# Substitutions in a nanobody against a DUF1493 family protein

Target, a DUF1493 family protein from Gammaproteobacteria: MKPMLPTDDDTNIFFDKVVFLLQDNFGYSEVMASNLVHEYYEFFRDAESCDSINVPVQDDDFFFHESARGMALRIYYYLVLKADPDPHAFMKWRASLWRSKN

Starting nanobody: QVQLVETGGGLVQPGGSLRLSCTASGFYILFASMNWVRQAPGKGLEWLSGISSLSRTTYYVDSVKGRFTISRDNAKNTLYLQMNSLQPDDTAVYFCAREDYIPASDSGAMVYWGQGTQVTVSS

The site spans target helices and their adjoining loops. At the start, the binder's CDR1 gathers around target Lys82, CDR2 rests near target Glu39 and Phe43, and CDR3 reaches target Met32. Numbering is sequential along each chain, not by an antibody scheme.

All structures here are computed, and the binding outcomes are estimated from them rather than measured. Each candidate is made from the baseline, the best design so far.

## 1. Pro103Val

Binder Pro103, in CDR3, grazes target Phe26 and Gly27. Does Pro103Val leave the target more firmly bound in the prediction than the baseline does?

Result: No, less firmly, as modelled. No reliable pose emerges. Proline makes so little contact that its ring may matter mainly for shaping the loop.

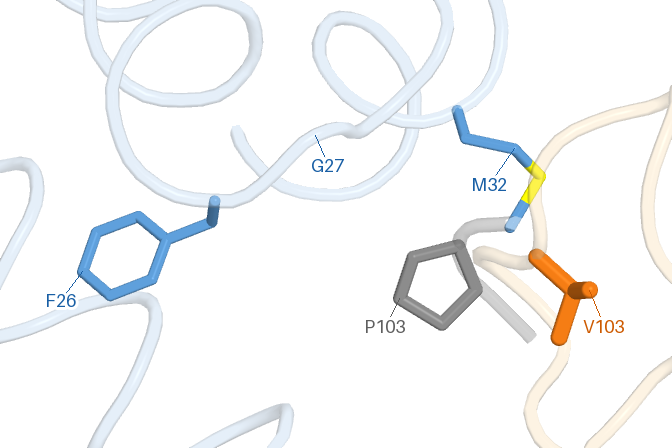
Pro103Val laid onto the baseline pose, with the old side chain gray, the new one orange, and target Phe26, Gly27 and Met32 blue. In every panel, a dashed line is a polar contact in that particular model; only those that persist from model to model count as bonds in the text.

## 2. Pro103Asn

True or false: Pro103Asn, replacing the same binder proline beside target Phe26 and Gly27, strengthens predicted binding.

Result: False; predicted binding gets weaker, and the binder's placement is uncertain. Both a polar and a nonpolar replacement fall short, which suggests that proline's backbone constraint is useful.

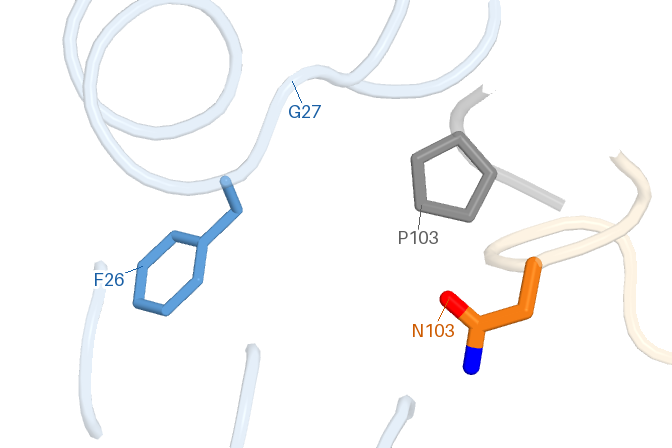
Pro103Asn laid onto the baseline pose beside target Phe26 and Gly27.

## 3. Ala32Ser/Asp106Gly

Binder Ala32 in CDR1 rests against target Lys82, while binder Asp106 in CDR3 brushes target Ser29. Does Ala32Ser/Asp106Gly make modelled binding less effective?

Result: Yes, less effective in the model, with no dependable pose. Added polarity in CDR1 or added flexibility in CDR3 could be responsible.

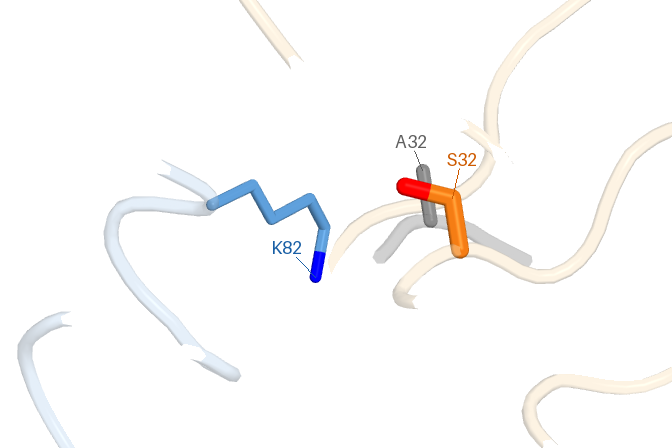
Ala32Ser beside target Lys82.

## 4. Tyr28Arg/Phe31Val

In CDR1, binder Tyr28 covers target Ala83, Asp84 and Pro85, and binder Phe31 meets target Tyr78, Lys82 and Pro85. Both make backbone hydrogen bonds with that lysine. Would Tyr28Arg/Phe31Val be predicted to bind more weakly than the baseline, or more strongly?

Result: More weakly, the prediction suggests. The binder cannot be placed confidently. Losing two aromatic rings probably removes broad packing surfaces, though their separate effects are unknown.

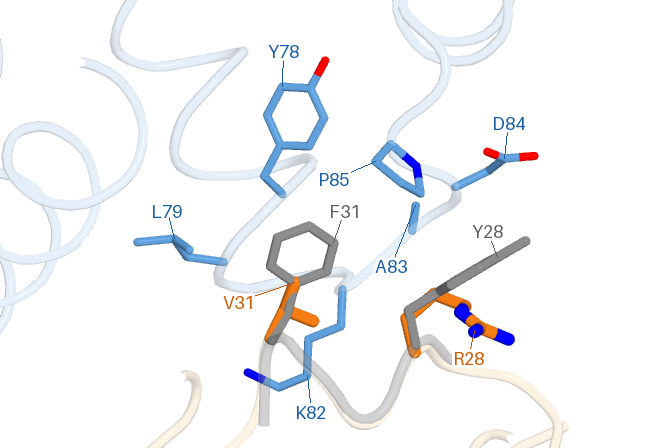
Tyr28Arg/Phe31Val laid onto the baseline pose near target Tyr78 and Lys82 through Pro85.

## 5. Tyr28Phe/Gly108Pro

Binder Tyr28 lies along target Lys82 through Pro85, while binder Gly108 in CDR3 has no steady contact. Would Tyr28Phe/Gly108Pro hurt the predicted grip?

Result: No, it is predicted to improve it, and this becomes the baseline. Binder Phe28 keeps tyrosine's contacts, so the hydroxyl appears dispensable, and Pro108 grazes target Met32. Binder Pro103 now meets the target's Tyr28, and binder Asp106 hydrogen-bonds to target Ser29 and touches Val31. Binder Leu54 loses target Leu79. The new proline may organize CDR3, but neither substitution is tested alone.

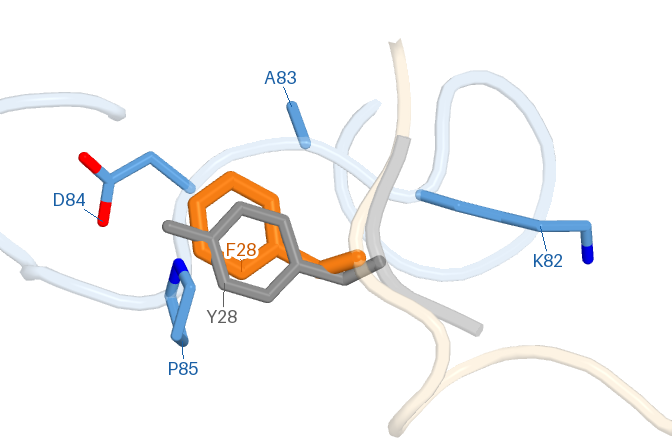
Tyr28Phe against target Lys82, Ala83, Asp84 and Pro85.

## 6. Phe27His

Binder Phe27 in CDR1 leans on target Lys82. True or false: with Phe27His, predicted binding no longer matches the baseline's.

Result: True, it is predicted to bind less well. Histidine only skims the lysine. Binder Phe31 trades target Lys82 and Pro85 for Phe44 and Leu79, losing its hydrogen bond, while binder Leu30 gains target Pro85. The smaller, more polar ring may cover lysine's hydrocarbon stem poorly, letting CDR1 shift.

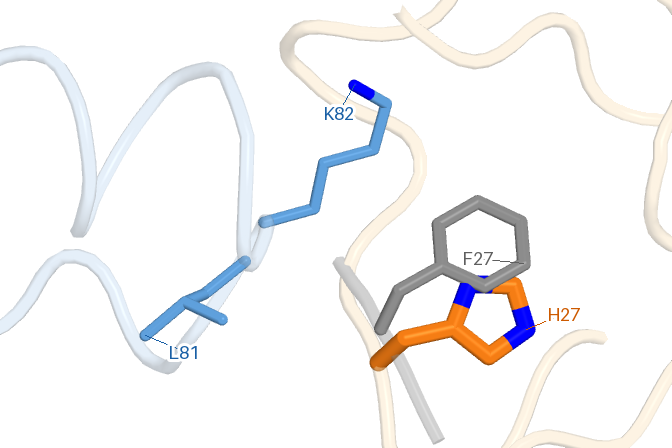
Phe27His beside target Leu81 and Lys82.

## 7. Ser105Pro

Binder Ser105 in CDR3 makes a backbone hydrogen bond to target Ser29. Is the target held more firmly in the model with Ser105Pro?

Result: No, far less firmly, as modelled, and no convincing pose remains. Proline lacks an amide hydrogen and restricts backbone angles, either of which could disrupt that bond.

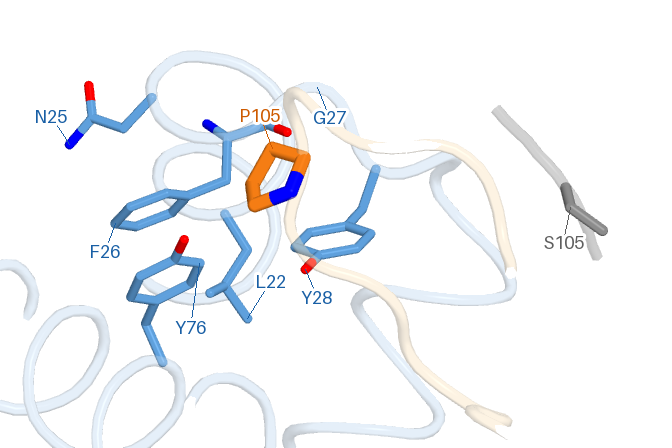
Ser105Pro laid onto the baseline pose near target Asn25, Phe26, Gly27 and Tyr28.

## 8. Arg56Lys

Binder Arg56 in CDR2 forms salt bridges with target Asp46 and Glu48. True or false: Arg56Lys strengthens computed binding.

Result: False; computed binding is essentially unchanged, and the baseline keeps arginine. Lysine only just reaches target Glu48. Positive charge near this acidic patch may be enough without close salt bridges.

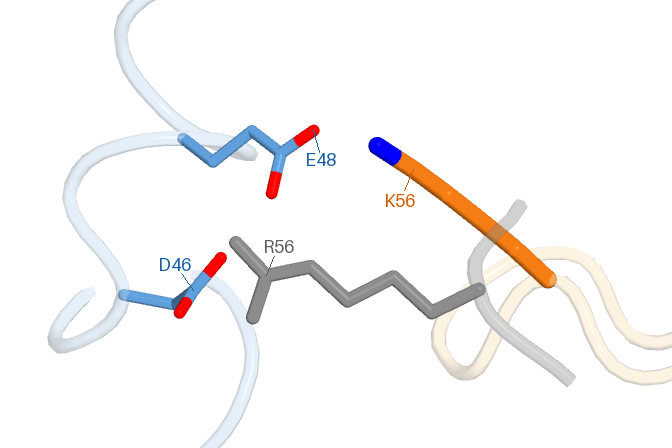
Arg56Lys near target Asp46 and Glu48.

## 9. Ala32Ser/Arg98Ser

Binder Ala32 and Arg98, the latter in CDR3, both press against target Lys82. Does Ala32Ser/Arg98Ser render the binder less effective in the prediction?

Result: Yes, predicted binding is far less effective, with no trustworthy pose. Two small polar residues may fail to enclose the lysine, though the blame cannot be divided.

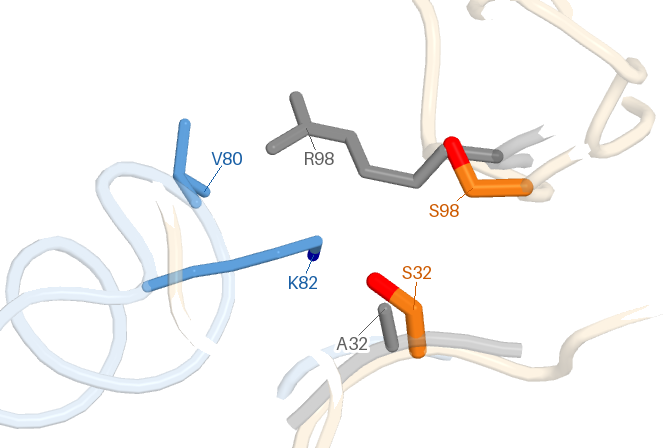
Ala32Ser/Arg98Ser near target Val80 and Lys82.

## 10. Arg98Tyr/Tyr101Phe

Binder Arg98 contacts target Lys82. Also in CDR3, Tyr101 sits against target Met32 and Leu36 and hydrogen-bonds to Glu39. Would Arg98Tyr/Tyr101Phe give weaker or stronger predicted binding?

Result: Much weaker, by prediction, and the pose is unresolved. Phenylalanine lacks the hydroxyl for bonding to glutamate, and a rigid ring at binder position 98 may fit poorly. Either could explain the loss.

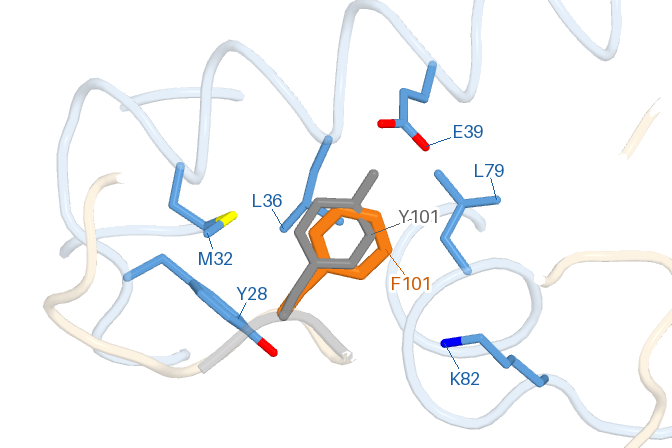
Tyr101Phe among target Met32, Leu36 and Glu39.

## 11. Ser53Gly/Glu99Ile

Binder Ser53 in CDR2 hydrogen-bonds to target Glu39, and binder Glu99 in CDR3 lightly touches target Lys82. Would Ser53Gly/Glu99Ile hurt the modelled grip?

Result: Yes, it greatly weakens modelled binding and leaves no reliable placement. The pair removes a hydroxyl and a negative charge, possibly depriving two charged target residues of polar partners.

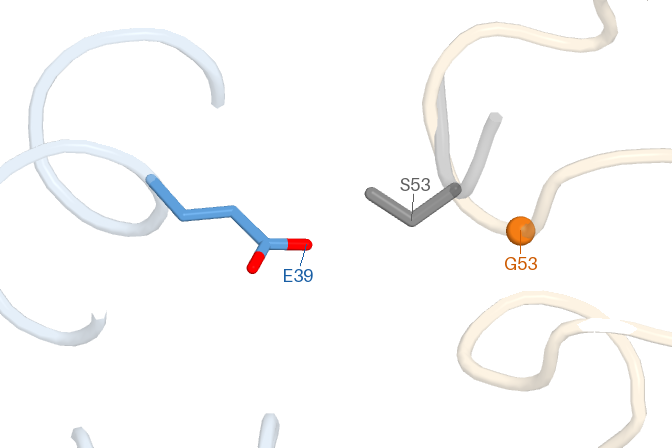
Ser53Gly beside target Glu39.

## 12. Tyr101His

Binder Tyr101 spans target Met32, Leu36 and Glu39. True or false: with Tyr101His, the binder is no longer expected to bind as well as the baseline.

Result: False; it is expected to bind better, and becomes the baseline. Histidine preserves the nonpolar contacts and the hydrogen bond to target Glu39, and now also packs against that glutamate. A compact polar ring may suit this boundary between greasy and acidic surfaces.

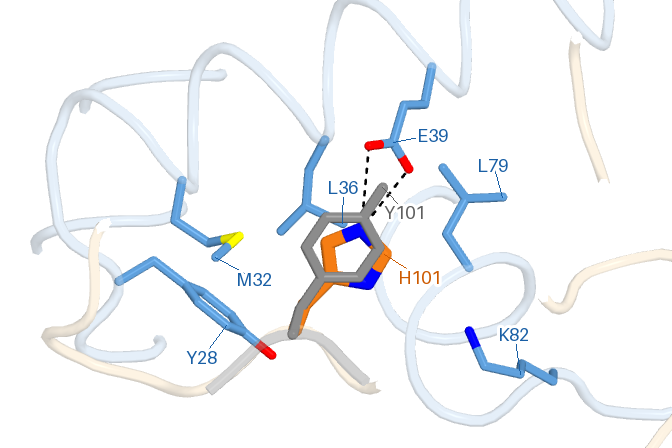
Tyr101His among target Met32, Leu36 and Glu39.

## 13. Asp106Gly

Binder Asp106 hydrogen-bonds to target Ser29 and rests on Val31. Does Asp106Gly give a firmer predicted hold than the baseline?

Result: No, the predicted hold is much looser. Glycine merely brushes target Val31 and Met32. The missing hydrogen bond, reduced packing and a floppier loop could all contribute.

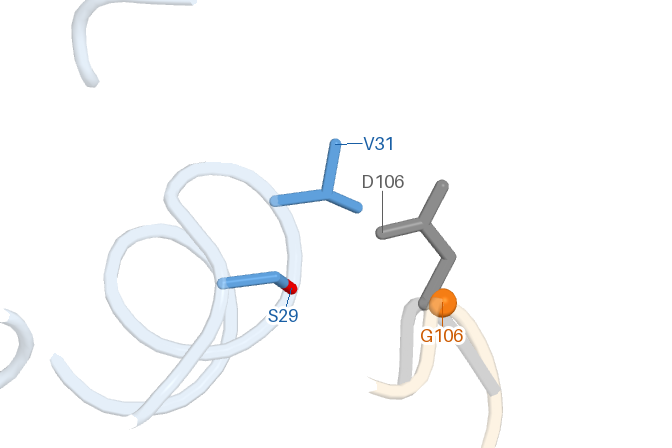
Asp106Gly beside target Ser29 and Val31.

## 14. Ala32Tyr

Binder Ala32 is tucked against target Lys82. True or false: Ala32Tyr strengthens modelled binding.

Result: False; modelled binding gets far weaker, and no credible pose is found. A space that accommodates a methyl group probably has no room for tyrosine's ring.

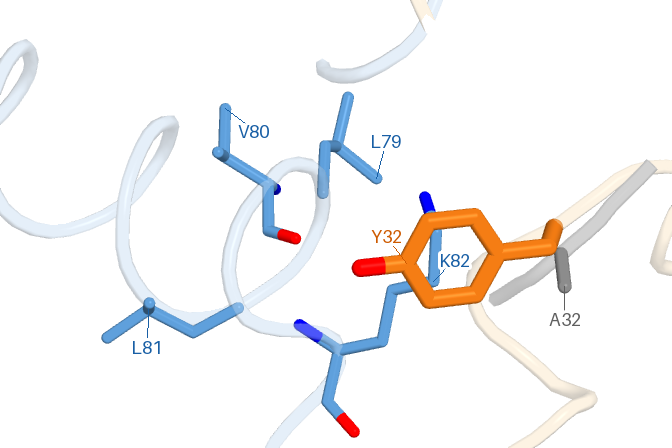
Ala32Tyr laid onto the baseline pose near target Leu79 through Lys82.

## 15. Ser105Phe/Asp106Ile

Binder Ser105 and Asp106 both hydrogen-bond to target Ser29, and the aspartate also contacts target Val31. Does Ser105Phe/Asp106Ile make computed binding less effective?

Result: Yes, less effective, as computed. Binder Phe105 retains the backbone bond, while Ile106 keeps the packing but loses its hydrogen bond. Binder Ala104 also loses its backbone bond to target Gly27. These nonpolar side chains apparently cannot make up for the lost polar contacts.

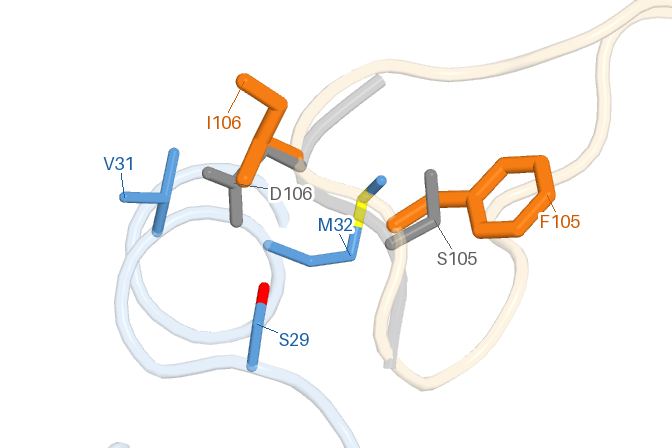
Ser105Phe/Asp106Ile near target Ser29, Val31 and Met32.

## 16. Leu30Met

Binder Leu30 in CDR1 nestles against target Phe43 and Ile53. Would predicted binding be weaker or stronger with Leu30Met?

Result: Probably neither; the predictions are roughly equal, so leucine stays. Methionine keeps both contacts, while binder Leu54 shifts from target Glu39 to Glu42. This hydrophobic patch seems to accept either similarly sized side chain.

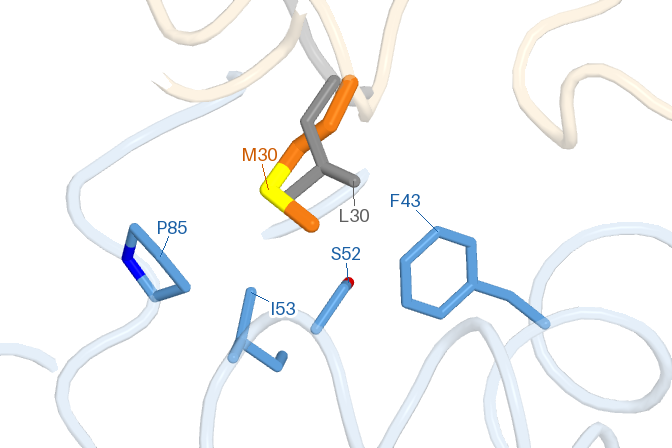
Leu30Met beside target Phe43 and Ile53.

## 17. Phe31Ala/His101Tyr

Binder Phe31 contacts target Phe43, Tyr78, Lys82 and Pro85, with a backbone bond to the lysine. Binder His101 engages target Met32, Leu36 and Glu39. Would Phe31Ala/His101Tyr hurt the expected grip?

Result: Yes, binding is expected to weaken sharply, and the pose becomes uncertain. Restoring tyrosine undoes an earlier gain, but candidate 5 has a defined pose and differs from this one only at position 31. That points to Phe31Ala, which probably leaves a hydrophobic gap.

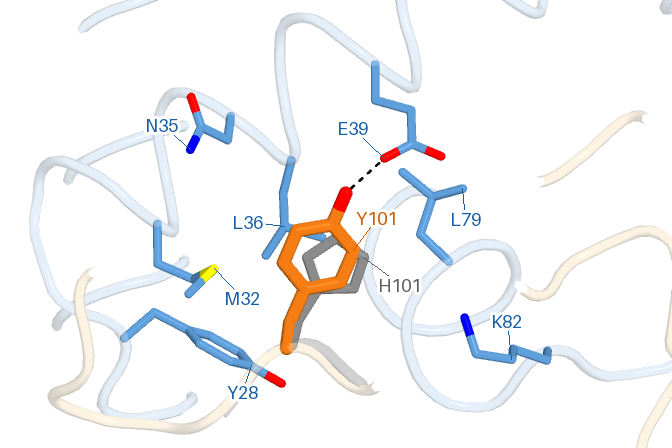
His101Tyr among target Met32, Leu36 and Glu39.

## 18. Ala104Gly

Binder Ala104 in CDR3 shares a backbone-to-backbone hydrogen bond with target Gly27. True or false: with Ala104Gly, predicted binding falls below the baseline's.

Result: False; it is predicted to bind better, and becomes the baseline. Glycine keeps the bond, and binder Arg56 gains a salt bridge to target Glu48 relative to the previous baseline. Glycine may ease backbone strain, but the local contacts do not explain the improvement.

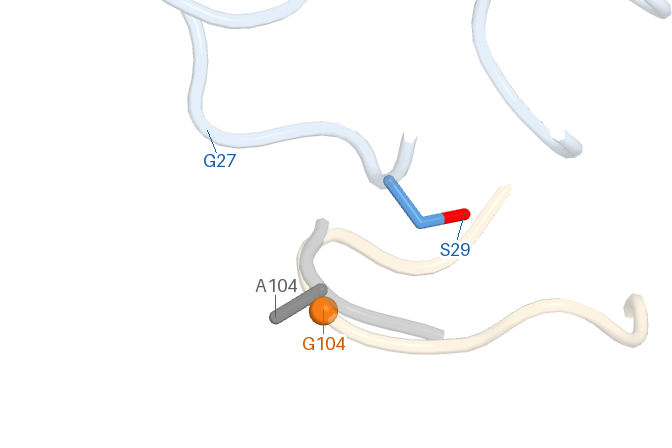
Ala104Gly beside target Gly27 and Ser29.

## What does this target want from a binder?

The best design is candidate 18, carrying Tyr28Phe/Tyr101His/Ala104Gly/Gly108Pro. Its predicted binding is far better than the starting nanobody's, with moderate confidence in the modelled interface.

Final nanobody: QVQLVETGGGLVQPGGSLRLSCTASGFFILFASMNWVRQAPGKGLEWLSGISSLSRTTYYVDSVKGRFTISRDNAKNTLYLQMNSLQPDDTAVYFCAREDHIPGSDSPAMVYWGQGTQVTVSS

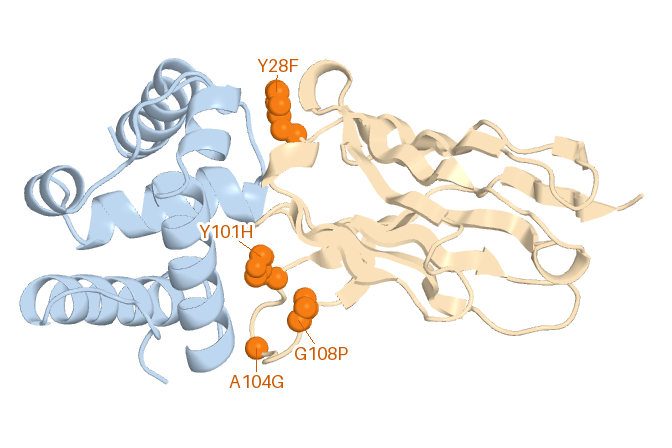
The final complex, with the target pale blue, the binder pale orange and side chains that differ from the start as orange spheres.

The predictions favor close packing around target Lys82 through Pro85: phenylalanines at binder positions 27, 28 and 31, a small alanine at 32, and Arg98 alongside, although that arginine is only tested in paired substitutions. Target Phe43 and Ile53 accept leucine or methionine at binder position 30.

At target Met32, Leu36 and Glu39, they favor a hydrogen-bonding ring at binder position 101, with histidine ahead of tyrosine. Near target Asp46 and Glu48, arginine and lysine serve about equally at binder position 56.

Along target Gly27 through Val31, CDR3 shape and hydrogen bonds appear to matter most. The favored loop has Pro103, Gly104, a backbone at 105 able to bond to target Ser29, and Asp106. It also carries Pro108, whose benefit is not separated from that of binder Phe28.

The predictions argue against bulk at binder position 32, shrinking the aromatic residues at 27 or 31, replacing Pro103, introducing proline at 105, and stripping away the polar side chain at 106.